The target is a TF-B3 domain-containing protein from Byttnerioideae.

Target sequence: MTLFSKPLTKSDVEKSLLIPTHSFNTLPLEEGQFFNMNVVDSAGNAWTFPCFIQQNNDEIKGPSVISVGWLKFLHNKDVRVGDTVFLYQISLDDNCTGTQFRIEVKRKIRLLGQDIWAAVDQ

Starting antibody Fv, with heavy and light chains each numbered sequentially: VH: QVQLVQSGAEVKKPGASVKVSCKGSGYTFTDFKIHWVRQAPGQRLEWIGEILPEDGKTKYNQKFKGRVTLTVDISASTAYMELSSLRSEDTAVYYCARGGTKNGLDILNIWGQGTLVTVSS VL: DVVMTQSPLSLPVTPGEPASISCRSSQSLKNSNGSDDLNWYLQKPGQSPQLLIYGGIFLLSGVPDRFSGSGSGTDFTLKISRVEAEDVGVYYCMQNYQKPYTFGQGTKVEIK

The two are predicted to dock like this:
């Protein structure tokens, strides 16, 4: 099932994808930790994103966020501000690879008076 | 919040030893490597070694082979670097820095304030 | 040991103008995951080093967006789009690809 989805901001496309840590309630995550996130895209390509767990702004109370280093992924795709990213969790494996994810980026387009999702990350 | 606090400046004579402490707070001390890095006056940063407090396993820069010992006191959340057979070339600021977890990305983000060690006759 | 070579070693800048610092490694820093194990630090006068960029290109949270990293493999660049007075200090590249971890010589950025 979808673990997380959001419309992409300029910062997400130009810097790093920000994800709330509470989307990952199955993993112990500490602020200031770096880790690798292993994902598979819609085309079946494997990616490893370096991630950093940051605290939100001191003056704005909120949950910690994960900064996902996905810029190399975006370079190979026609992803734009306003597209929607979808992150799905694949089953956990304690002893093999840890947690795996699937990532999709979709664009809402209007066709024949209807909104439909078109894949962008292929 | 996450911080590393080091012991104060030391003045030593050639041939002596020095032991610098680094107390970690605001995080799970046993889970993260502690690295040691030094900087002689006007020189580049130089990696000395690392220790993982969980199991006490160390790795050393071979440049310091036989002269450096890294240890931890888990109950005090404190790492130690001992450098023996001091020479004048060992005069430097010594930093501790928190690295990655055992299997995580090993990036030195949190640094102690530094400890000046002066070796002079 | 991986040798890290920075240029220039001294970089006087006029406030508001761009700055660019080069870092080259004696071997590729690209790991088996396709990421580059290259970090950039700023050491302000009298302070400990502070991390600016990790993985060659990823800006740490809280670092102003006038800083950017680029490059891959053996050639890396740190850019400051508009230098401010608070950017003064020595910039180091550092590889965490293999131990011993090694640093460049440093680039001293100062206001002229």
């Amino acid at each position: 099932m979808t673990l997380f989805s959001k419309p992409l901001t300029k910062s997400d496309v130009e810097k790093s994808l920000l994800i709330p840590t509470h989307s990952f309630n199955t993993l112990p995550l500490e602020e200031g930790q770096f880790f690798n996130m292993n994902v598979v895209d819609s085309a079946g390509n494997a990616w490893t994103f370096p991630c950093f767990i940051q605290q939100n702004n001191d003056e704005i109370k909120g949950p910690s966020v994960i900064s996902v280093g996905w810029l190399k992924f975006l370079h190979n795709k026609d992803v734009r501000v306003g597209d929607t990213v979808f992150l799905y969790q694949i089953s956990l494996d304690d002893n093999c690879t840890g947690t795996q994810f699937r990532i999709e980026v979709k664009r809402k387009i209007r066709l024949l008076g209807q909104d439909i999702w078109a894949a962008v990350d292929q | 919040q996450v911080q590393l606090v080091q012991s104060g400046a030391e003045v030593k004579k050639p041939g002596a030893s020095v032991k610098v402490s680094c107390k970690g707070s605001g995080y799970t001390f046993t889970d993260f490597k502690i690295h040691w890095v030094r900087q002689a006056p006007g020189q580049r940063l130089e990696w000395i070694g690392e220790i993982l407090p969980e199991d006490g396993k160390t790795k050393y820069n071979q440049k310091f082979k036989g002269r450096v010992t890294l240890t931890v006191d888990i109950s005090a959340s404190t790492a130690y670097m001992e450098l023996s057979s001091l020479r004048s070339e060992d005069t430097a600021v010594y930093y501790c820095a928190r690295g990655g977890t055992k299997n995580g990305l090993d990036i030195l983000n949190i640094w102690g304030q530094g400890t000046l060690v002066t070796v002079s006759s | 040991d991986v040798v890290m070579t920075q240029s220039p070693l001294s970089l006087p800048v006029t406030p508001g103008e761009p700055a660019s610092i080069s870092c080259r490694s004696s071997q590729s820093l690209k790991n088996s995951n396709g990421s580059d194990d290259l970090n950039w630090y700023l050491q302000k006068p009298g302070q400990s080093p502070q991390l600016l960029i990790y993985g060659g290109i990823f800006l740490l949270s809280g670092v102003p967006d006038r800083f950017s990293g680029s490059g891959s493999g053996t050639d890396f660049t740190l850019k400051i789009s508009r230098v401010e007075a608070e950017d003064v200090g020595v910039y180091y590249c550092m590889q965490n690809y293999q131990k011993p971890y090694t640093f460049g010589q440093g680039t001293k950025v100062e206001i002229k």

All structures and outcomes here are computed predictions, and none has been confirmed by experiment.

## Design 1: light Leu60Ile

Problem: What happens when light Leu60, in CDR-L2, becomes its isomer isoleucine?

Solution: Predicted binding is greatly reduced, and the start remains the parent sequence. Leucine rests against target Phe34 and Phe52, whereas the mutant cannot be placed reliably on the target. Isoleucine branches closer to the backbone, which may spoil the fit against these rings.

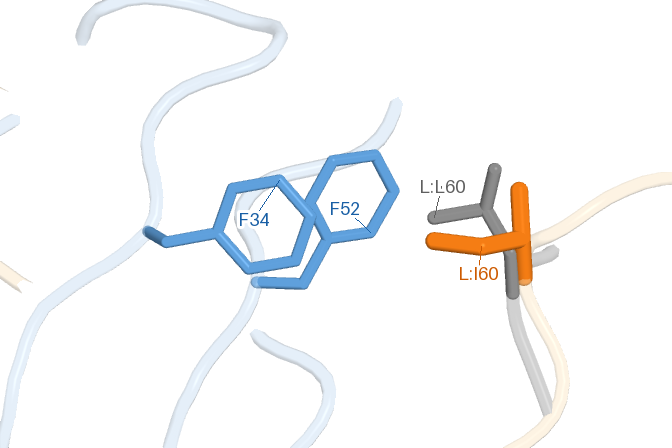
Light Leu60Ile, with the old side chain in gray, the new one in orange, and target Phe34 and Phe52 in blue. Each close-up shows one of several predicted models, with close polar atoms joined by dashes; the text goes by what most predictions agree on, which may be fewer bonds.

## Design 2: light Asp36Thr

Problem: Light Asp36Thr removes a negative charge from CDR-L1. How does the design rank?

Solution: It ranks far lower, so aspartate stays. Light Asp36 forms a salt bridge with target Lys72, and with threonine no dependable complex is predicted. The likely cause is that a neutral hydroxyl cannot replace the charge pairing.

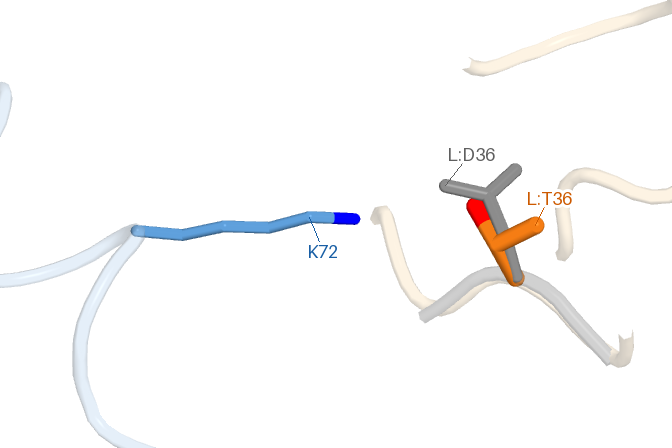
Light Asp36Thr laid onto the parent's pose, with target Lys72.

## Design 3: light Ile57Glu

Problem: Does light Ile57Glu, which puts an acid in CDR-L2, help or hurt?

Solution: It is expected to hurt badly and is dropped. Isoleucine lies against target Leu71 and Lys72, while the mutant's placement is uncertain. Glutamate could in principle pair with the lysine, but the nonpolar contact appears to matter more.

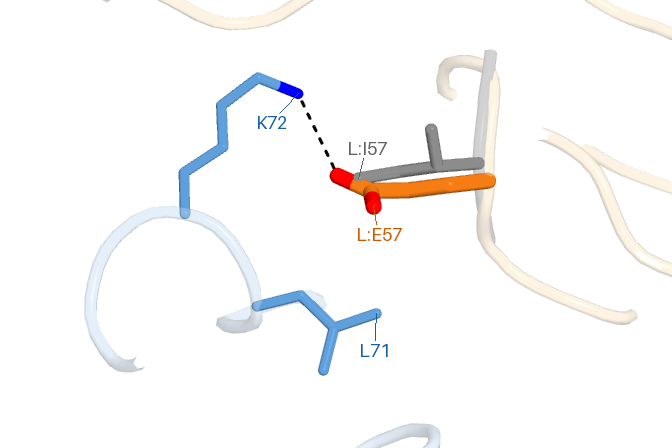
Light Ile57Glu beside target Leu71 and Lys72.

## Design 4: heavy Phe32Leu

Problem: Heavy Phe32Leu exchanges one hydrophobic residue for another in CDR-H1. What follows?

Solution: The design ranks far below the parent sequence, which is retained. The phenyl ring contacts target Glu30 and Gln33, and leucine yields no trustworthy arrangement of the complex. Its branched, nonpolar tip may be a poor match for these polar neighbours.

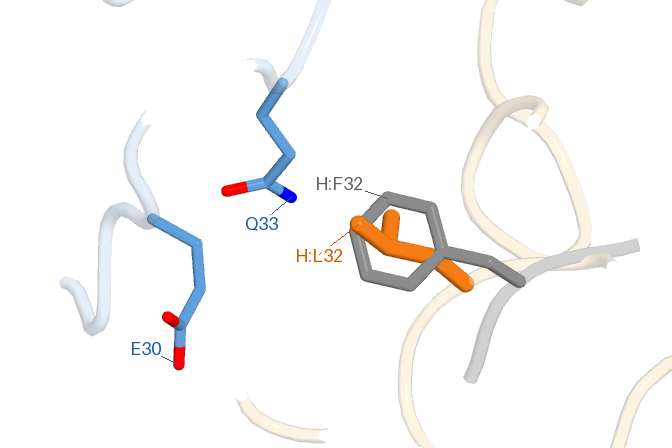
Heavy Phe32Leu with target Glu30 and Gln33.

## Design 5: heavy Tyr27Arg

Problem: What is the effect of a positive charge in CDR-H1, introduced by heavy Tyr27Arg?

Solution: Predicted binding is sharply reduced, and tyrosine is kept. It only grazes target Glu30, yet the arginine design has no well-defined position on the target. So faint a contact does not explain the loss; perhaps the tyrosine supports the shape of its own loop.

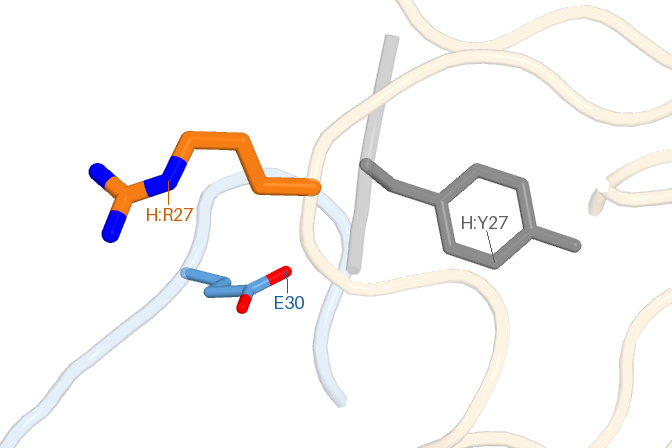
Heavy Tyr27Arg overlaid on the parent's pose, with target Glu30.

## Design 6: heavy Asn103Asp

Problem: Heavy Asn103Asp turns an amide into an acid in CDR-H3. How does it fare?

Solution: It ranks much lower and is set aside. The asparagine has no consistent contact with the target, but the predicted complex becomes unreliable once it is replaced. The contacts offer no explanation, though the new charge might disturb the loop.

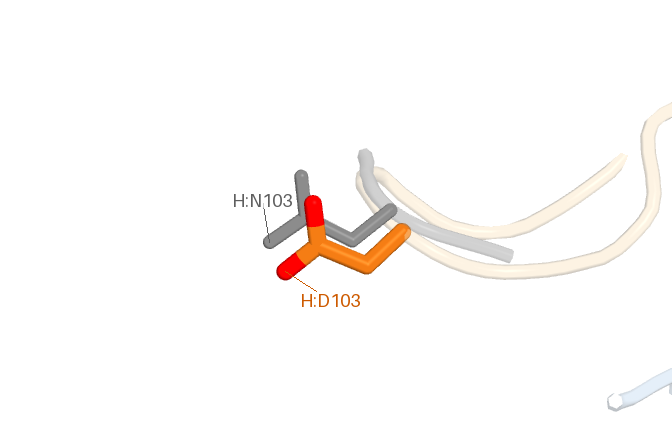
Heavy Asn103Asp, with no target residue near enough to draw.

## Design 7: light Ser35Asn

Problem: Light Ser35Asn replaces a hydroxyl with an amide in CDR-L1. What happens?

Solution: Predicted binding is greatly improved, and this design becomes the parent sequence. Serine only skims target Thr48, Pro50 and Lys72. Asparagine hydrogen bonds to the backbone of target Thr48 and settles against Pro50. Its extra reach probably turns a loose approach into a specific contact.

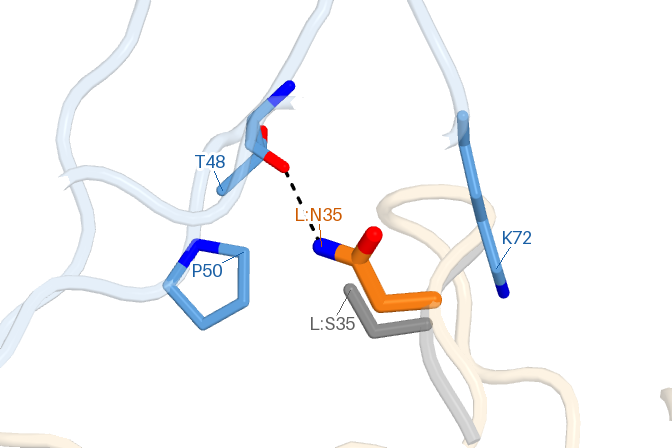
Light Ser35Asn with target Thr48, Pro50 and Lys72.

## Design 8: light Lys30Leu

Problem: Also in CDR-L1, how does light Lys30Leu compare with the new parent sequence?

Solution: It ranks higher and is carried forward. Lysine makes no stable contact with the target, and leucine just brushes target Lys72, so packing explains little. Removing a positive charge near that target lysine may ease repulsion.

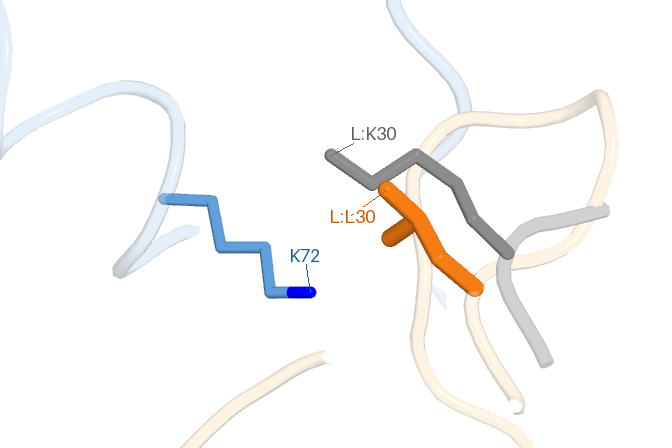
Light Lys30Leu near target Lys72.

## Design 9: heavy Ile107Trp

Problem: What does a larger side chain in CDR-H3, from heavy Ile107Trp, do?

Solution: It is expected to hurt considerably, so isoleucine remains. Isoleucine touches target Phe34, and tryptophan reaches both Phe34 and Pro50. Heavy Arg98 and Asn109 also gain hydrogen bonds to the target backbone at Glu31 and Gly32, respectively, and heavy Leu105 meets target Asn36. These gains do not account for the result. The bulky ring may force a less favorable fit overall.

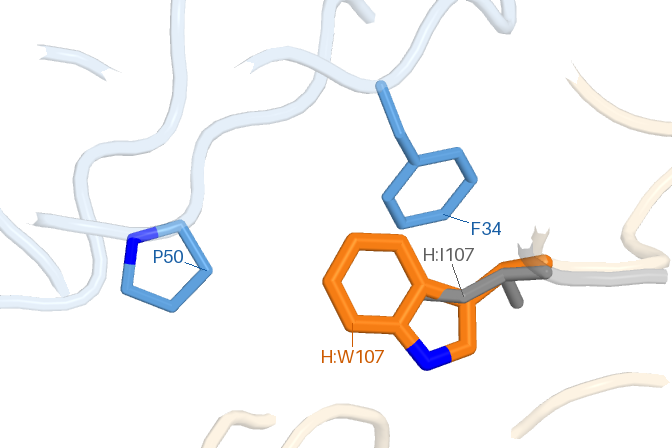
Heavy Ile107Trp with target Phe34 and Pro50.

## Design 10: light Ser61Phe

Problem: Light Ser61Phe brings an aromatic ring into CDR-L2. Where does the design rank?

Solution: It ranks about level with the parent sequence and is not adopted. Serine sits against target Gln54, while phenylalanine also reaches target Leu18 and Ile60. Elsewhere, heavy Arg98 gains a hydrogen bond to the backbone of target Glu31, and light Tyr54 meets target Pro50. The position seems to have room for a ring without benefiting from it.

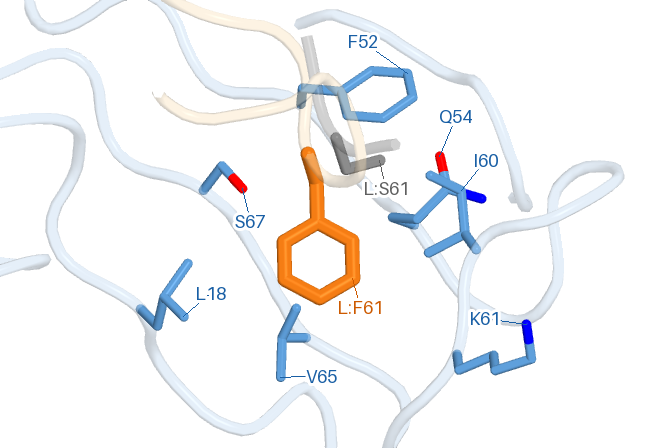
Light Ser61Phe among target residues including Leu18, Phe52, Gln54 and Ile60.

## Design 11: light Phe58Tyr

Problem: What comes of adding a hydroxyl in CDR-L2 through light Phe58Tyr?

Solution: Predicted binding is improved, and the mutation joins the parent sequence. Both rings lie against target Pro50, Gly69 and Leu71, but tyrosine also hydrogen bonds to the target backbone at Gly69 and Leu71. The gain plausibly comes from satisfying those polar backbone groups while preserving the packing.

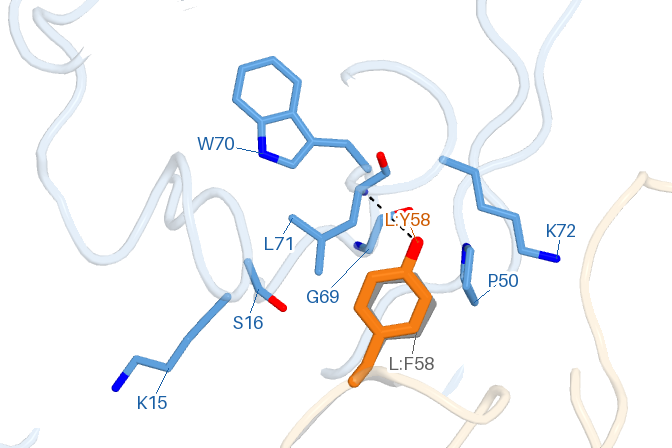
Light Phe58Tyr with nearby target residues, including Pro50, Gly69 and Leu71.

## Design 12: light Ser61Thr

Problem: Light Ser61Thr adds a methyl group in CDR-L2. What is the effect?

Solution: Predicted binding is essentially unchanged, so serine stays. In the current parent sequence it both touches and hydrogen bonds to target Gln54, and threonine does the same. The methyl group apparently adds nothing useful, consistent with the tolerance for phenylalanine here.

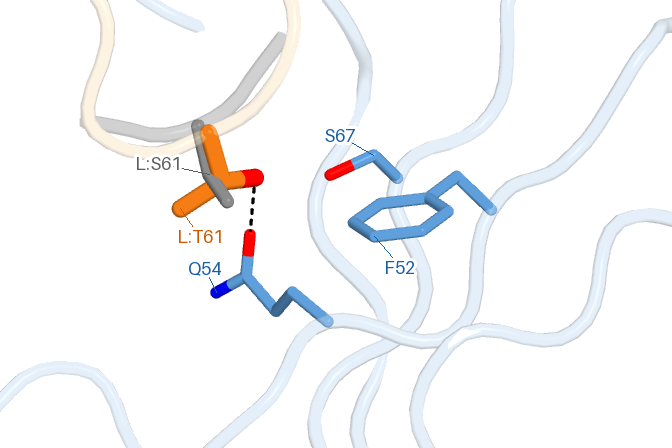
Light Ser61Thr with target Phe52, Gln54 and Ser67.

## Design 13: heavy Phe32Gln

Problem: How does heavy Phe32Gln, which trades a ring for an amide in CDR-H1, fare?

Solution: It ranks about the same, and phenylalanine is retained. Glutamine gives up the ring's contact with target Glu30 but stays against Gln33 and hydrogen bonds to it. A close approach of like charges, heavy Asp31 and target Glu30, also disappears. These changes may offset the lost packing. Leucine could form no such side-chain bond, although it was tried in an earlier parent sequence, which limits the comparison.

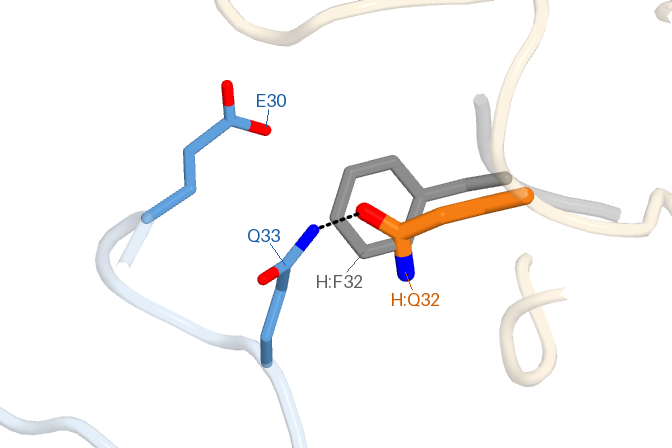
Heavy Phe32Gln beside target Glu30 and Gln33.

## Design 14: light Tyr58Trp

Problem: Light Tyr58Trp enlarges an aromatic side chain in CDR-L2. What happens?

Solution: Predicted binding is strongly reduced, and tyrosine stays. Tryptophan still meets target Pro50 and Gly69, but loses the contact with Leu71 and the hydrogen bonds to the target backbone. Phenylalanine also lacks those bonds and trails tyrosine by less, so the size or shape of the indole probably adds to the penalty.

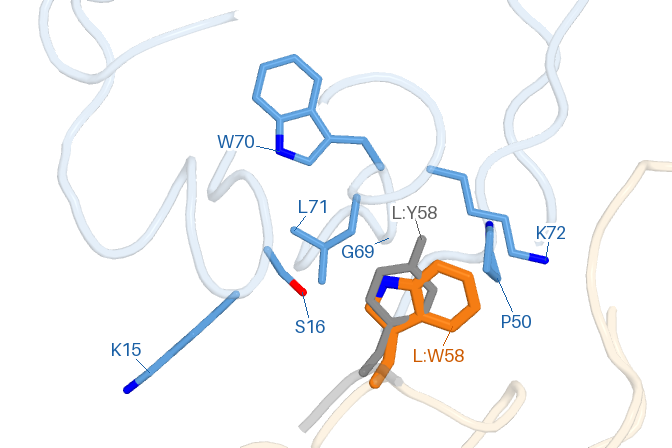
Light Tyr58Trp with surrounding target residues, including Pro50, Gly69 and Leu71.

## The highest-ranked design

Design 11 is the best overall. It combines light Lys30Leu, Ser35Asn and Phe58Tyr with the starting heavy chain, ranks far above the start, and has a confidently predicted interface.

Its sequence: VH: QVQLVQSGAEVKKPGASVKVSCKGSGYTFTDFKIHWVRQAPGQRLEWIGEILPEDGKTKYNQKFKGRVTLTVDISASTAYMELSSLRSEDTAVYYCARGGTKNGLDILNIWGQGTLVTVSS VL: DVVMTQSPLSLPVTPGEPASISCRSSQSLLNSNGNDDLNWYLQKPGQSPQLLIYGGIYLLSGVPDRFSGSGSGTDFTLKISRVEAEDVGVYYCMQNYQKPYTFGQGTKVEIK

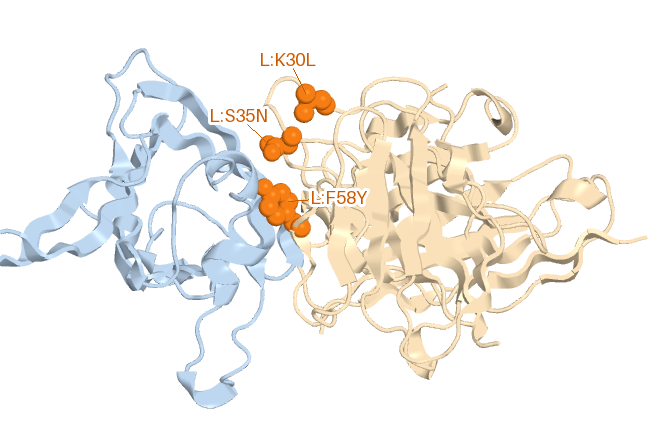
The whole final complex, with the target in pale blue, the binder in pale orange, and side chains that differ from the start as orange spheres.

## What this target wants from a binder

The predictions favor closely fitted hydrophobic side chains over target Phe34, Pro50 and Phe52. Light Tyr54 and Leu60 and heavy Leu105 and Ile107 help cover this patch, while light Ile57 supplies nonpolar contact at target Leu71 and Lys72.

They also favor polar groups that reach the target backbone: asparagine at light 35 for target Thr48, and tyrosine at light 58 for target Gly69 and Leu71. Around target Lys72, the preferred residues are aspartate at light 36 and leucine rather than lysine at light 30. There is more freedom at light 61, which accepts serine, threonine or phenylalanine, and heavy 32 accepts phenylalanine or glutamine.

The predictions argue against tryptophan at heavy 107 or light 58, isoleucine at light 60, leucine at heavy 32, glutamate at light 57, and loss of the salt bridge at light 36. They also favor keeping heavy Tyr27 and Asn103 over the charged replacements tried, despite little direct contact. Overall, they reward matching shape and well-placed hydrogen bonds more than added bulk.